The target is the DRBM domain of ribonuclease 3 from Acinetobacter baylyi: DPKSRLQEYLQARKKPLPVYEVVDIQGDAPNQHFKVVCLVEGLPRVMGEGSSRRFAEQTAAAEILKLLEQ

The starting antibody Fv, numbered sequentially along each chain: VH: QVQLVQSGAEVKKPGSSVKVSCKASGGSISNLIVSWVRQAPGQGLEWMGRIIPSWGIINYAQKFQGRVTITADESTSTAYMELSSLRSEDTAVYYCASDVGSKSYSVYGLDIWGQGTMVTVSS VL: DIQMTQSPSSLSASVGDRVTITCRASQGISSFLAWYQQKPGKAPKLLIYDASSLETGVPSRFSGSGSGTDFTFTISSLQPEDIATYYCQQYYSNRYTFGGGTKVEIK

Modelled complex:
């Protein structure tokens, strides 16, 4: 999964692990929408969205991986 | 405090290339994300691309893809922007600009700007 | 690329007036939006980042709001030194874009 792949990518390069922060939650449970940023040292913040915090984090990690693996 | 100092004004003929430098002083370019932004006389700001030297990542605006080359030399703490196949509409002030990335983070807009380099393309 | 539509392109107001500038993104950009002030012959100056956060040293009469696609920049009480062109800029994507700018004048 993207979060695990990003962690492995950073660890292989001896970089700090990513930090995820929730920046917006819309709606009430069980119909919530989360927006999360993924923070990696020296890279721009990347946004992910999803119906749960975990899904939003996975989306953000996937976007960072696209930037790194180009 | 990091400062961005750019190379001097240039006059170029159509069809040629220009390479503008942007030196980071008071800090290392490796800690920055460096963008290039141009502004034609009386016109708005136009983002051309950026480089993230610590990761070796470069992104170009779609309009400039294929004509612009952005590089960095970490040993001299200098970024470069080269624009090829110059036309008269490329006459503009070219800025380098950077965000202040924290050691753990993250773009917060372009808060450090070079002084600008006027490039004039005329026959 | 994400298109940023800024309006109005110019405005004229009196000292003390409330000034409002809008910026609309062609797709959602969350709060990844900055506002810049540019005076003639000078490089732009960052005023607001993350849509609403004031950069250090920027007077409190400047403010920003919005999220998603619709953003607003406000000068609560226009001062003579605020004559400038103002730009929005998104940094949501890997390819930044600026709005077209708003020239602000004192009448």
């Amino acid at each position: 999964d993207p979060k695990s792949r990003l962690q492995e990518y950073l660890q292989a390069r001896k970089k700090p692990l990513p930090v995820y922060e929730v920046v917006d939650i819309q709606g009430d449970a069980p119909n919530q929408h989360f927006k999360v940023v993924c923070l990696v040292e020296g890279l721009p913040r990347v946004m992910g969205e999803g119906s749960s915090r975990r899904f939003a984090e996975q989306t953000a990690a996937a976007e960072i991986l696209k930037l790194l693996e180009q | 405090q990091v400062q961005l100092v750019q190379s001097g004004a240039e006059v170029k003929k159509p069809g040629s290339s220009v390479k503008v430098s942007c030196k980071a002083s008071g800090g290392s370019i490796s800690n920055l994300i460096v963008s290039w932004v141009r502004q034609a006389p009386g016109q708005g700001l136009e983002w051309m691309g950026r480089i993230i030297p610590s990761w070796g990542i470069i992104n170009y605006a779609q309009k400039f893809q294929g004509r612009v080359t952005i590089t960095a030399d970490e040993s001299t703490s200098t970024a470069y922007m080269e624009l090829s196949s110059l036309r008269s509409e490329d006459t503009a002030v070219y800025y380098c600009a950077s965000d202040v990335g924290s050691k753990s983070y993250s773009v917060y807009g372009l808060d450090i700007w070079g002084q600008g380099t006027m490039v004039t393309v005329s026959s | 690329d994400i298109q940023m539509t800024q309006s109005p392109s110019s405005l004229s107001a009196s000292v003390g007036d409330r000034v409002t500038i809008t910026c609309r993104a062609s797709q959602g950009i969350s709060s990844f939006l900055a506002w810049y002030q540019q005076k003639p012959g000078k490089a732009p100056k960052l005023l607001i980042y993350d849509a609403s956060s004031l950069e250090t040293g920027v007077p409190s009469r400047f403010s920003g709001s919005g999220s998603g696609t619709d953003f607003t920049f406000t000068i609560s009480s226009l001062q003579p030194e605020d004559i400038a062109t103002y730009y929005c800029q998104q940094y949501y994507s890997n390819r930044y874009t600026f709005g077209g700018g708003t020239k602000v004048e004192i009448k």

Every structure and change in binding here is predicted, not measured.

## Trial 1

If heavy p.Trp55Gln and light p.Tyr91Lys go in, is the complex more or less stable? Far less stable, by prediction, with no reliable pose. Heavy Trp55, in CDR-H2, packs against target Leu10, Lys15, Leu43 and Leu68 and hydrogen-bonds to the Glu41 backbone, while light Tyr91 only grazes target Arg45. Losing the big ring is the likelier cause, though the pairing prevents certainty.

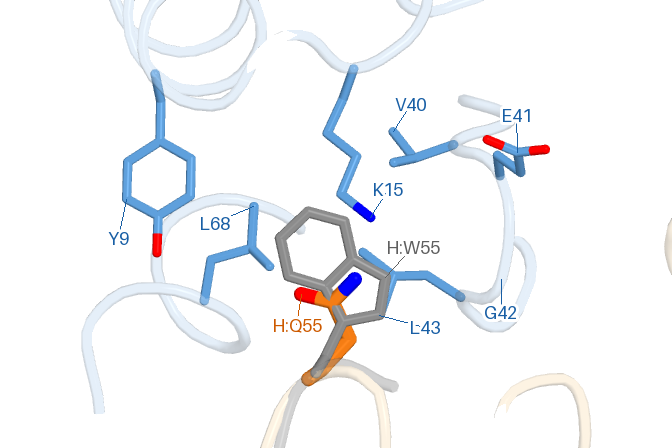
Heavy p.Trp55Gln on the earlier pose near target Lys15, Leu43 and Leu68, with the old side chain gray, the new orange and target residues blue. In every panel, a dashed line is a polar contact in that particular model; the description keeps to bonds found in a majority of the models.

## Trial 2

Does binding rise after heavy p.Ile52Tyr and p.Ser106Asn? No, predicted binding falls steeply, and no trustworthy pose emerges. Heavy Ile52 rests on target Leu43 and Pro44, and heavy Ser106 on target Arg45. Tyrosine may crowd a site suited to isoleucine, but either mutation could be responsible.

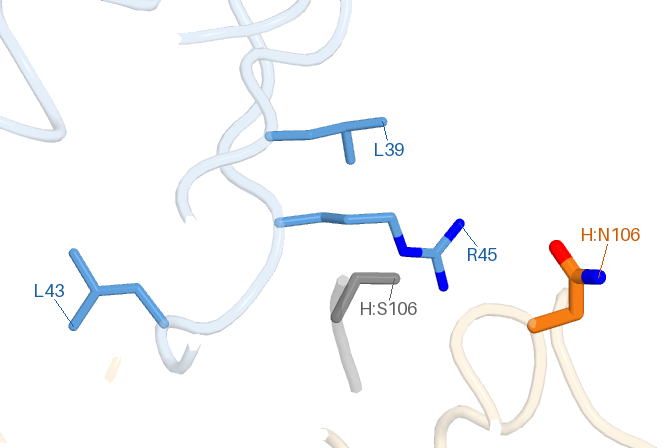
Heavy p.Ser106Asn on the earlier pose, with target Leu39, Leu43 and Arg45.

## Trial 3

Take heavy p.Ile57Val with p.Asp99Asn: does binding drop? No, predicted binding climbs, and this becomes the running best. Heavy Ile57 touches target Leu67 and Leu68; the shorter valine touches Leu68 and Gln70. Heavy 99 loses its charge and goes from no steady contact to brushing target Pro44.

The pose also shifts. Heavy Ile33, Ser54 and Tyr105 gain target Leu67, Gly42 and Val37, respectively. Heavy Ile52 leaves target Pro44, while heavy Ser106 loses its packing, and Val107 its backbone hydrogen bond, with target Arg45. The gain may come from this reseating, and neither mutation can claim it alone.

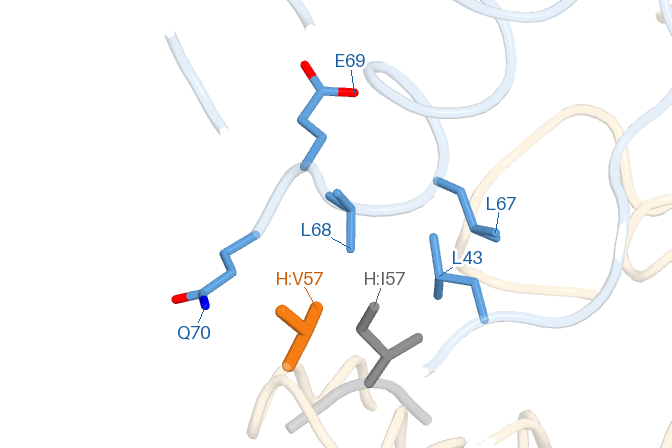
Heavy p.Ile57Val with target Leu67, Leu68 and Gln70.

## Trial 4

Is heavy p.Trp55Ile predicted to improve on the running best? No, it is a large step backward, leaving no dependable pose. Heavy Trp55 now covers target Tyr9, Leu10, Arg13, Lys15, Gly42, Leu43 and Leu68, and still bonds to the Glu41 backbone. Isoleucine is hydrophobic too, but probably lacks the broad, flat face needed to span this patch.

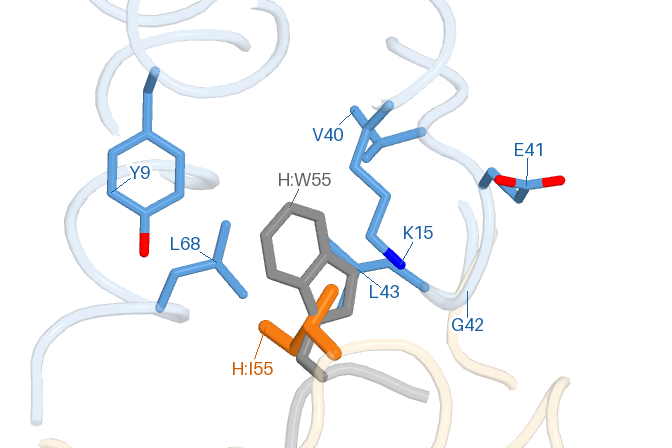
Heavy p.Trp55Ile on the earlier pose, with target Tyr9, Lys15, Leu43 and Leu68.

## Trial 5

If only variants that improve binding are worth making, does light p.Asn94Asp qualify? It doesn't; predicted binding goes far down, and the pose becomes uncertain. Light Asn94, in CDR-L3, hydrogen-bonds to the backbone of target Lys66 and Glu69. Aspartate has nearly the same shape but cannot donate such bonds, and its charge may be repelled by the carbonyl oxygens where the target's helix ends.

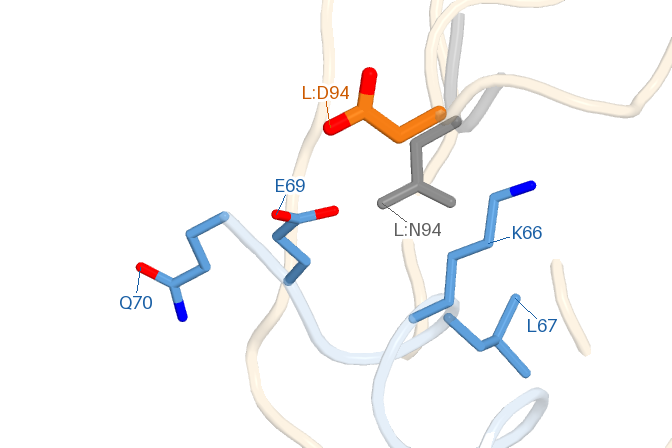
Light p.Asn94Asp on the earlier pose, with target Lys66, Leu67 and Glu69.

## Trial 6

Relative to the running best, is heavy p.Tyr105Gln tighter or looser? Neither; predicted affinity is about the same, so tyrosine stays. Heavy Tyr105, in CDR-H3, lies against target Val37, Arg45, Val46 and Met47, whereas glutamine makes no lasting contact. The contacts don't explain the tie, which suggests that this packing is worth less than it looks.

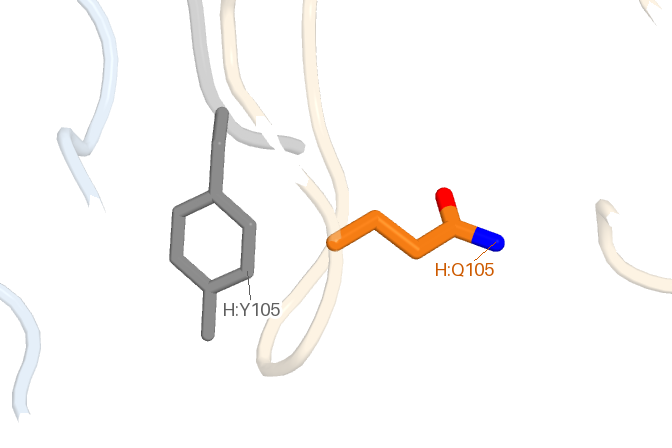
Heavy p.Tyr105Gln, with the old binder laid onto the new pose and no target residue close enough to draw.

## Trial 7

With heavy p.Arg50Glu, p.Asn59Phe and p.Ser106Lys, is the complex more or less stable? It is modelled as much less stable, without a credible pose. Heavy Arg50 hydrogen-bonds to the target Leu67 backbone, heavy Asn59 skims target Glu69 and Gln70, and heavy Ser106 pairs backbone to backbone with target Arg45. Glutamate at 50 would again swap a donor for a negative charge near the helix end, a plausible cause that this trio cannot isolate.

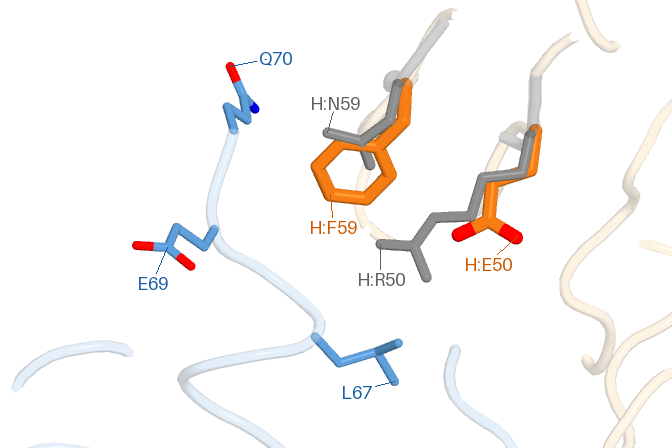
Heavy p.Asn59Phe and p.Arg50Glu on the earlier pose, with target Leu67, Glu69 and Gln70.

## Trial 8

Does binding rise after heavy p.Ile33Val, p.Trp55Phe and p.Val100Asp? Yes, the prediction has it rising, and all three enter the running best. Heavy Val33 keeps target Pro44 but gives up Leu67. Heavy Phe55 loses target Arg13 and the Glu41 hydrogen bond, yet still covers Tyr9, Leu10, Lys15, Gly42, Leu43 and Leu68. Heavy 100 has no stable contact before or after.

Nearby, the heavy Ser54 backbone gains a hydrogen bond to target Lys15, while light Phe32 stops packing on target Glu63. Credit cannot be divided, but an aromatic ring at 55 appears sufficient without tryptophan's hydrogen bond.

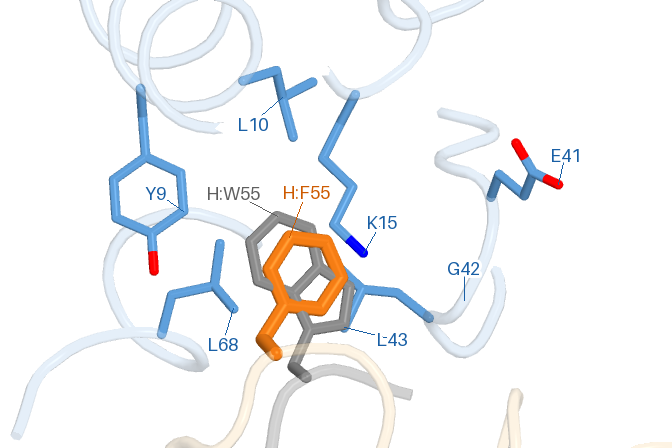
Heavy p.Trp55Phe with target Tyr9, Leu10, Lys15, Leu43 and Leu68.

## Trial 9

Consider heavy p.Ser104Pro: does binding drop? No, computed binding holds steady, and serine is retained. Both residues make only glancing contact with target Val37 and Arg45. This edge of CDR-H3 seems to tolerate proline's stiffness without profiting from it.

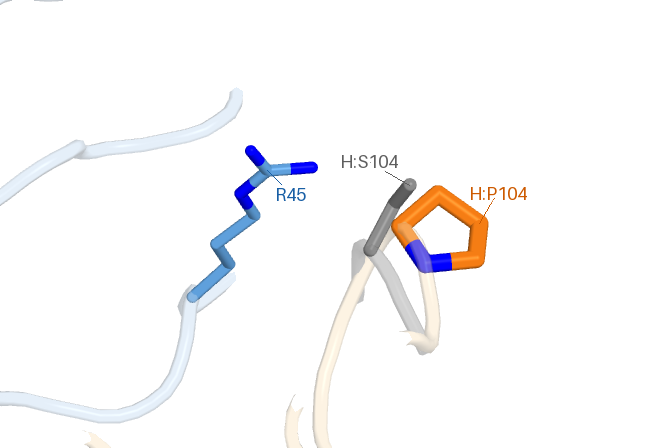
Heavy p.Ser104Pro with target Arg45.

## Trial 10

Are heavy p.Ser54Ile, heavy p.Tyr108Arg and light p.Asn94Met together a predicted improvement? No, they are a major setback, with no convincing pose. Heavy Ser54 sits against target Gly42 and bonds through its backbone to Lys15, while heavy Tyr108 is just within reach of target Val46 and Glu63. Methionine cannot reproduce light Asn94's bonds to the target Lys66 and Glu69 backbone. That fits trial 5, although the heavy mutations may also hurt.

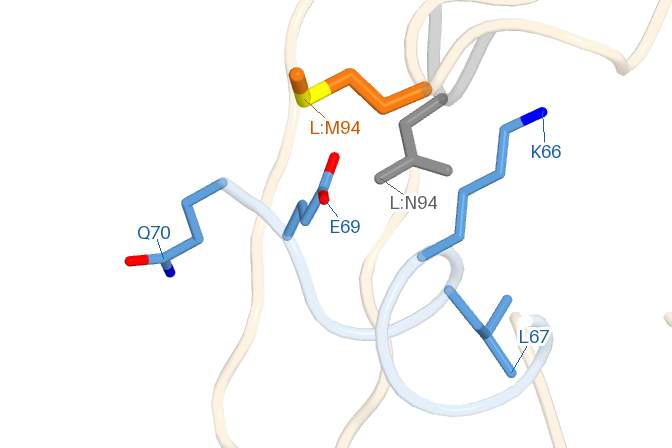
Light p.Asn94Met on the earlier pose, with target Lys66, Leu67 and Glu69.

## Trial 11

Would light p.Phe32Arg earn a place among variants that improve binding? It would; predicted binding goes up, and arginine joins the running best. Light Phe32, in CDR-L1, scarcely meets target Glu63, whereas arginine forms a salt bridge with it. A long, positive side chain suits this acidic spot on the helix, so the new charge pair is the likely reason.

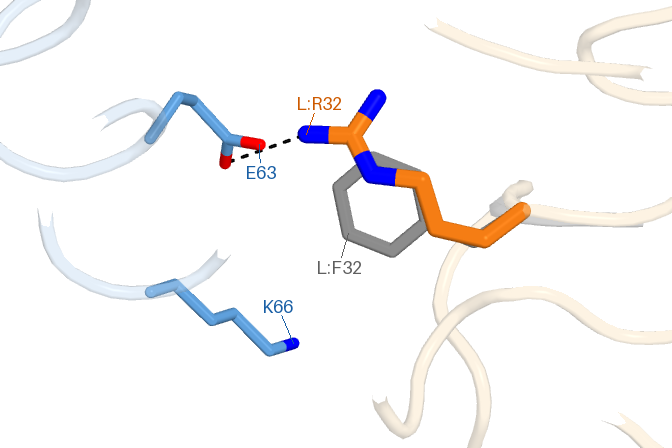
Light p.Phe32Arg with target Glu63 and Lys66.

## Trial 12

Is heavy p.Phe55Asn tighter or looser than the running best? Much looser, as computed, and no clear pose is found. Heavy Phe55 covers the patch around target Tyr9, Leu10, Leu43 and Leu68, and small, polar asparagine presumably leaves it bare. Among the residues tried here, only the aromatic ones support a well-defined complex.

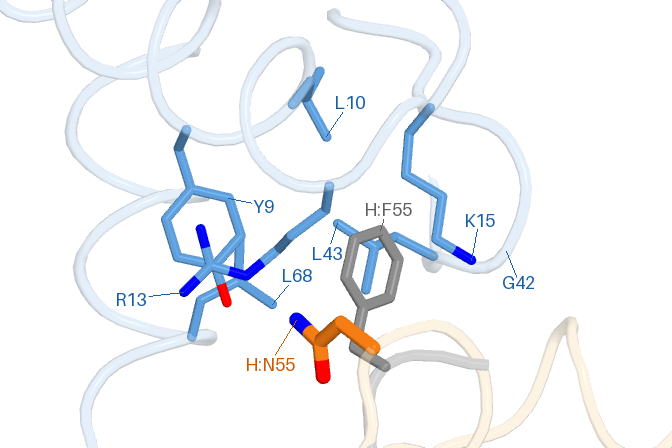
Heavy p.Phe55Asn on the earlier pose, with target Tyr9, Leu10, Leu43 and Leu68.

## Trial 13

If heavy p.Ile52Leu goes in, is the complex more or less stable? About equally stable in the model, so isoleucine remains. Both isomers pack against target Leu43 and Leu67, and heavy Tyr105 picks up target Arg45 without evident benefit. A medium aliphatic side chain seems to serve here, wherever it branches.

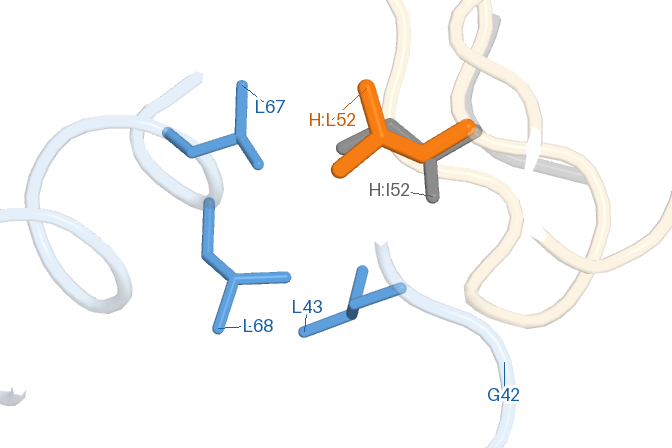
Heavy p.Ile52Leu with target Leu43 and Leu67.

## Trial 14

Does binding rise after heavy p.Asn31Thr, light p.Tyr92Asn and light p.Asn94Trp? No, it is predicted to fall sharply. Heavy Asn31, in CDR-H1, packs on target Gly42 and Leu43 and hydrogen-bonds to their backbone; threonine only brushes that loop. Light 92 keeps its backbone bond to target Lys66 and adds another bond as asparagine. Light Trp94 packs on and bonds to target Glu69, but forfeits Asn94's bonds to the backbone of Lys66, Leu67 and Glu69.

Heavy Ser54 gains a bond to the target Gly42 backbone, while heavy Phe55 loses Gly42 and heavy Val57 loses Leu68 and Gln70. The new contacts apparently cannot replace the old, though no single mutation can be blamed.

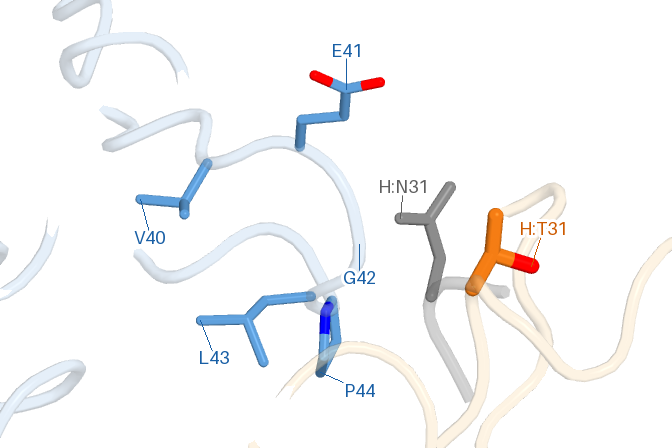
Heavy p.Asn31Thr with target Gly42, Leu43 and Pro44.

## Trial 15

What about heavy p.Ser106Trp: does binding drop? No, modelled binding climbs, giving a new running best. Heavy Ser106 is only loosely in touch with target Pro44 and Arg45. Tryptophan packs against Pro44 and Leu67 and pairs its backbone with that of Arg45, while heavy Tyr105 gains packing on target Arg45 and Val46. The ring probably fills hydrophobic space that serine leaves empty, steadying CDR-H3.

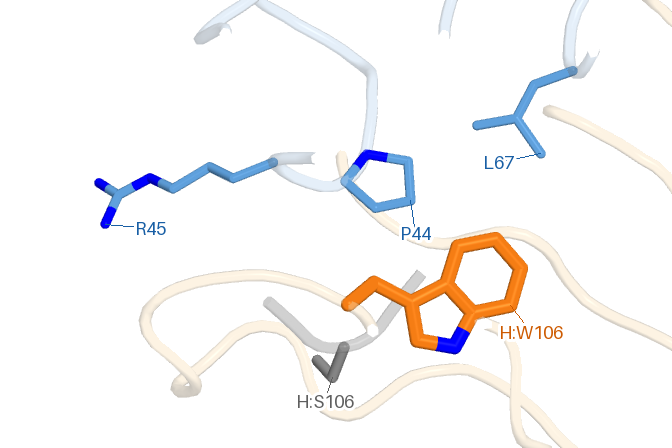
Heavy p.Ser106Trp with target Pro44, Arg45 and Leu67.

## Trial 16

Is heavy p.Gly56Gln predicted to be an improvement? No, it is roughly equal, and glycine stays. Either residue only just reaches target Gln70, so the added side chain seems to find little to hold.

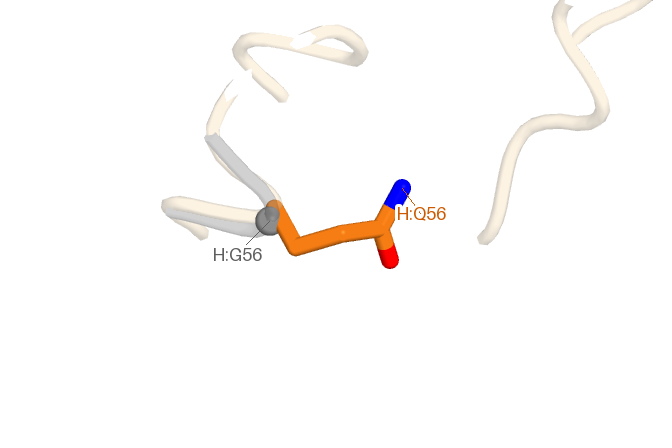
Heavy p.Gly56Gln, with no target residue close enough to draw.

## What the target favors

The best design overall comes from trial 15 and is predicted to bind far better than the start, with a confidently modelled interface. It carries heavy p.Ile33Val, p.Trp55Phe, p.Ile57Val, p.Asp99Asn, p.Val100Asp and p.Ser106Trp, plus light p.Phe32Arg.

Its sequence is: VH: QVQLVQSGAEVKKPGSSVKVSCKASGGSISNLVVSWVRQAPGQGLEWMGRIIPSFGVINYAQKFQGRVTITADESTSTAYMELSSLRSEDTAVYYCASNDGSKSYWVYGLDIWGQGTMVTVSS VL: DIQMTQSPSSLSASVGDRVTITCRASQGISSRLAWYQQKPGKAPKLLIYDASSLETGVPSRFSGSGSGTDFTFTISSLQPEDIATYYCQQYYSNRYTFGGGTKVEIK

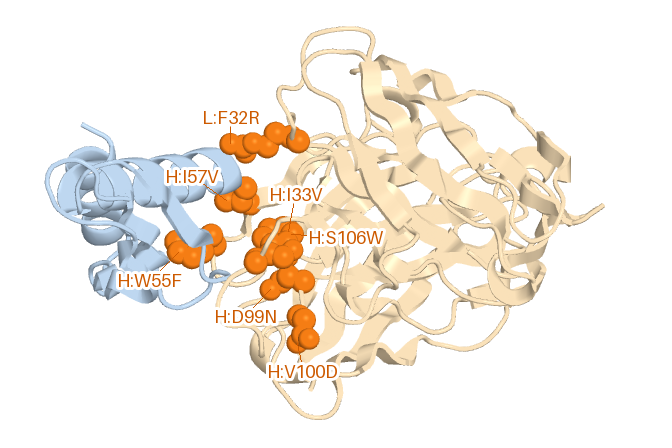
The whole final complex, target pale blue and binder pale orange, with side chains that differ from the start as orange spheres.

The predictions favor an aromatic ring at heavy 55 over target Tyr9, Leu10, Leu43 and Leu68, and tryptophan at heavy 106 against target Pro44 and Leu67, with a medium aliphatic residue at heavy 52. They also favor arginine at light 32 opposite target Glu63, and asparagine at light 94 to bond with the target backbone at Lys66 and Glu69. Heavy Asn31 and Arg50 grip the target backbone too and look worth keeping, though they are changed only alongside other mutations.

The substitutions tried at heavy 56, 104 and 105 make little predicted difference. The things to avoid are non-aromatic residues at heavy 55 and the loss of hydrogen-bond donors facing the target's backbone, especially when a negative charge takes their place.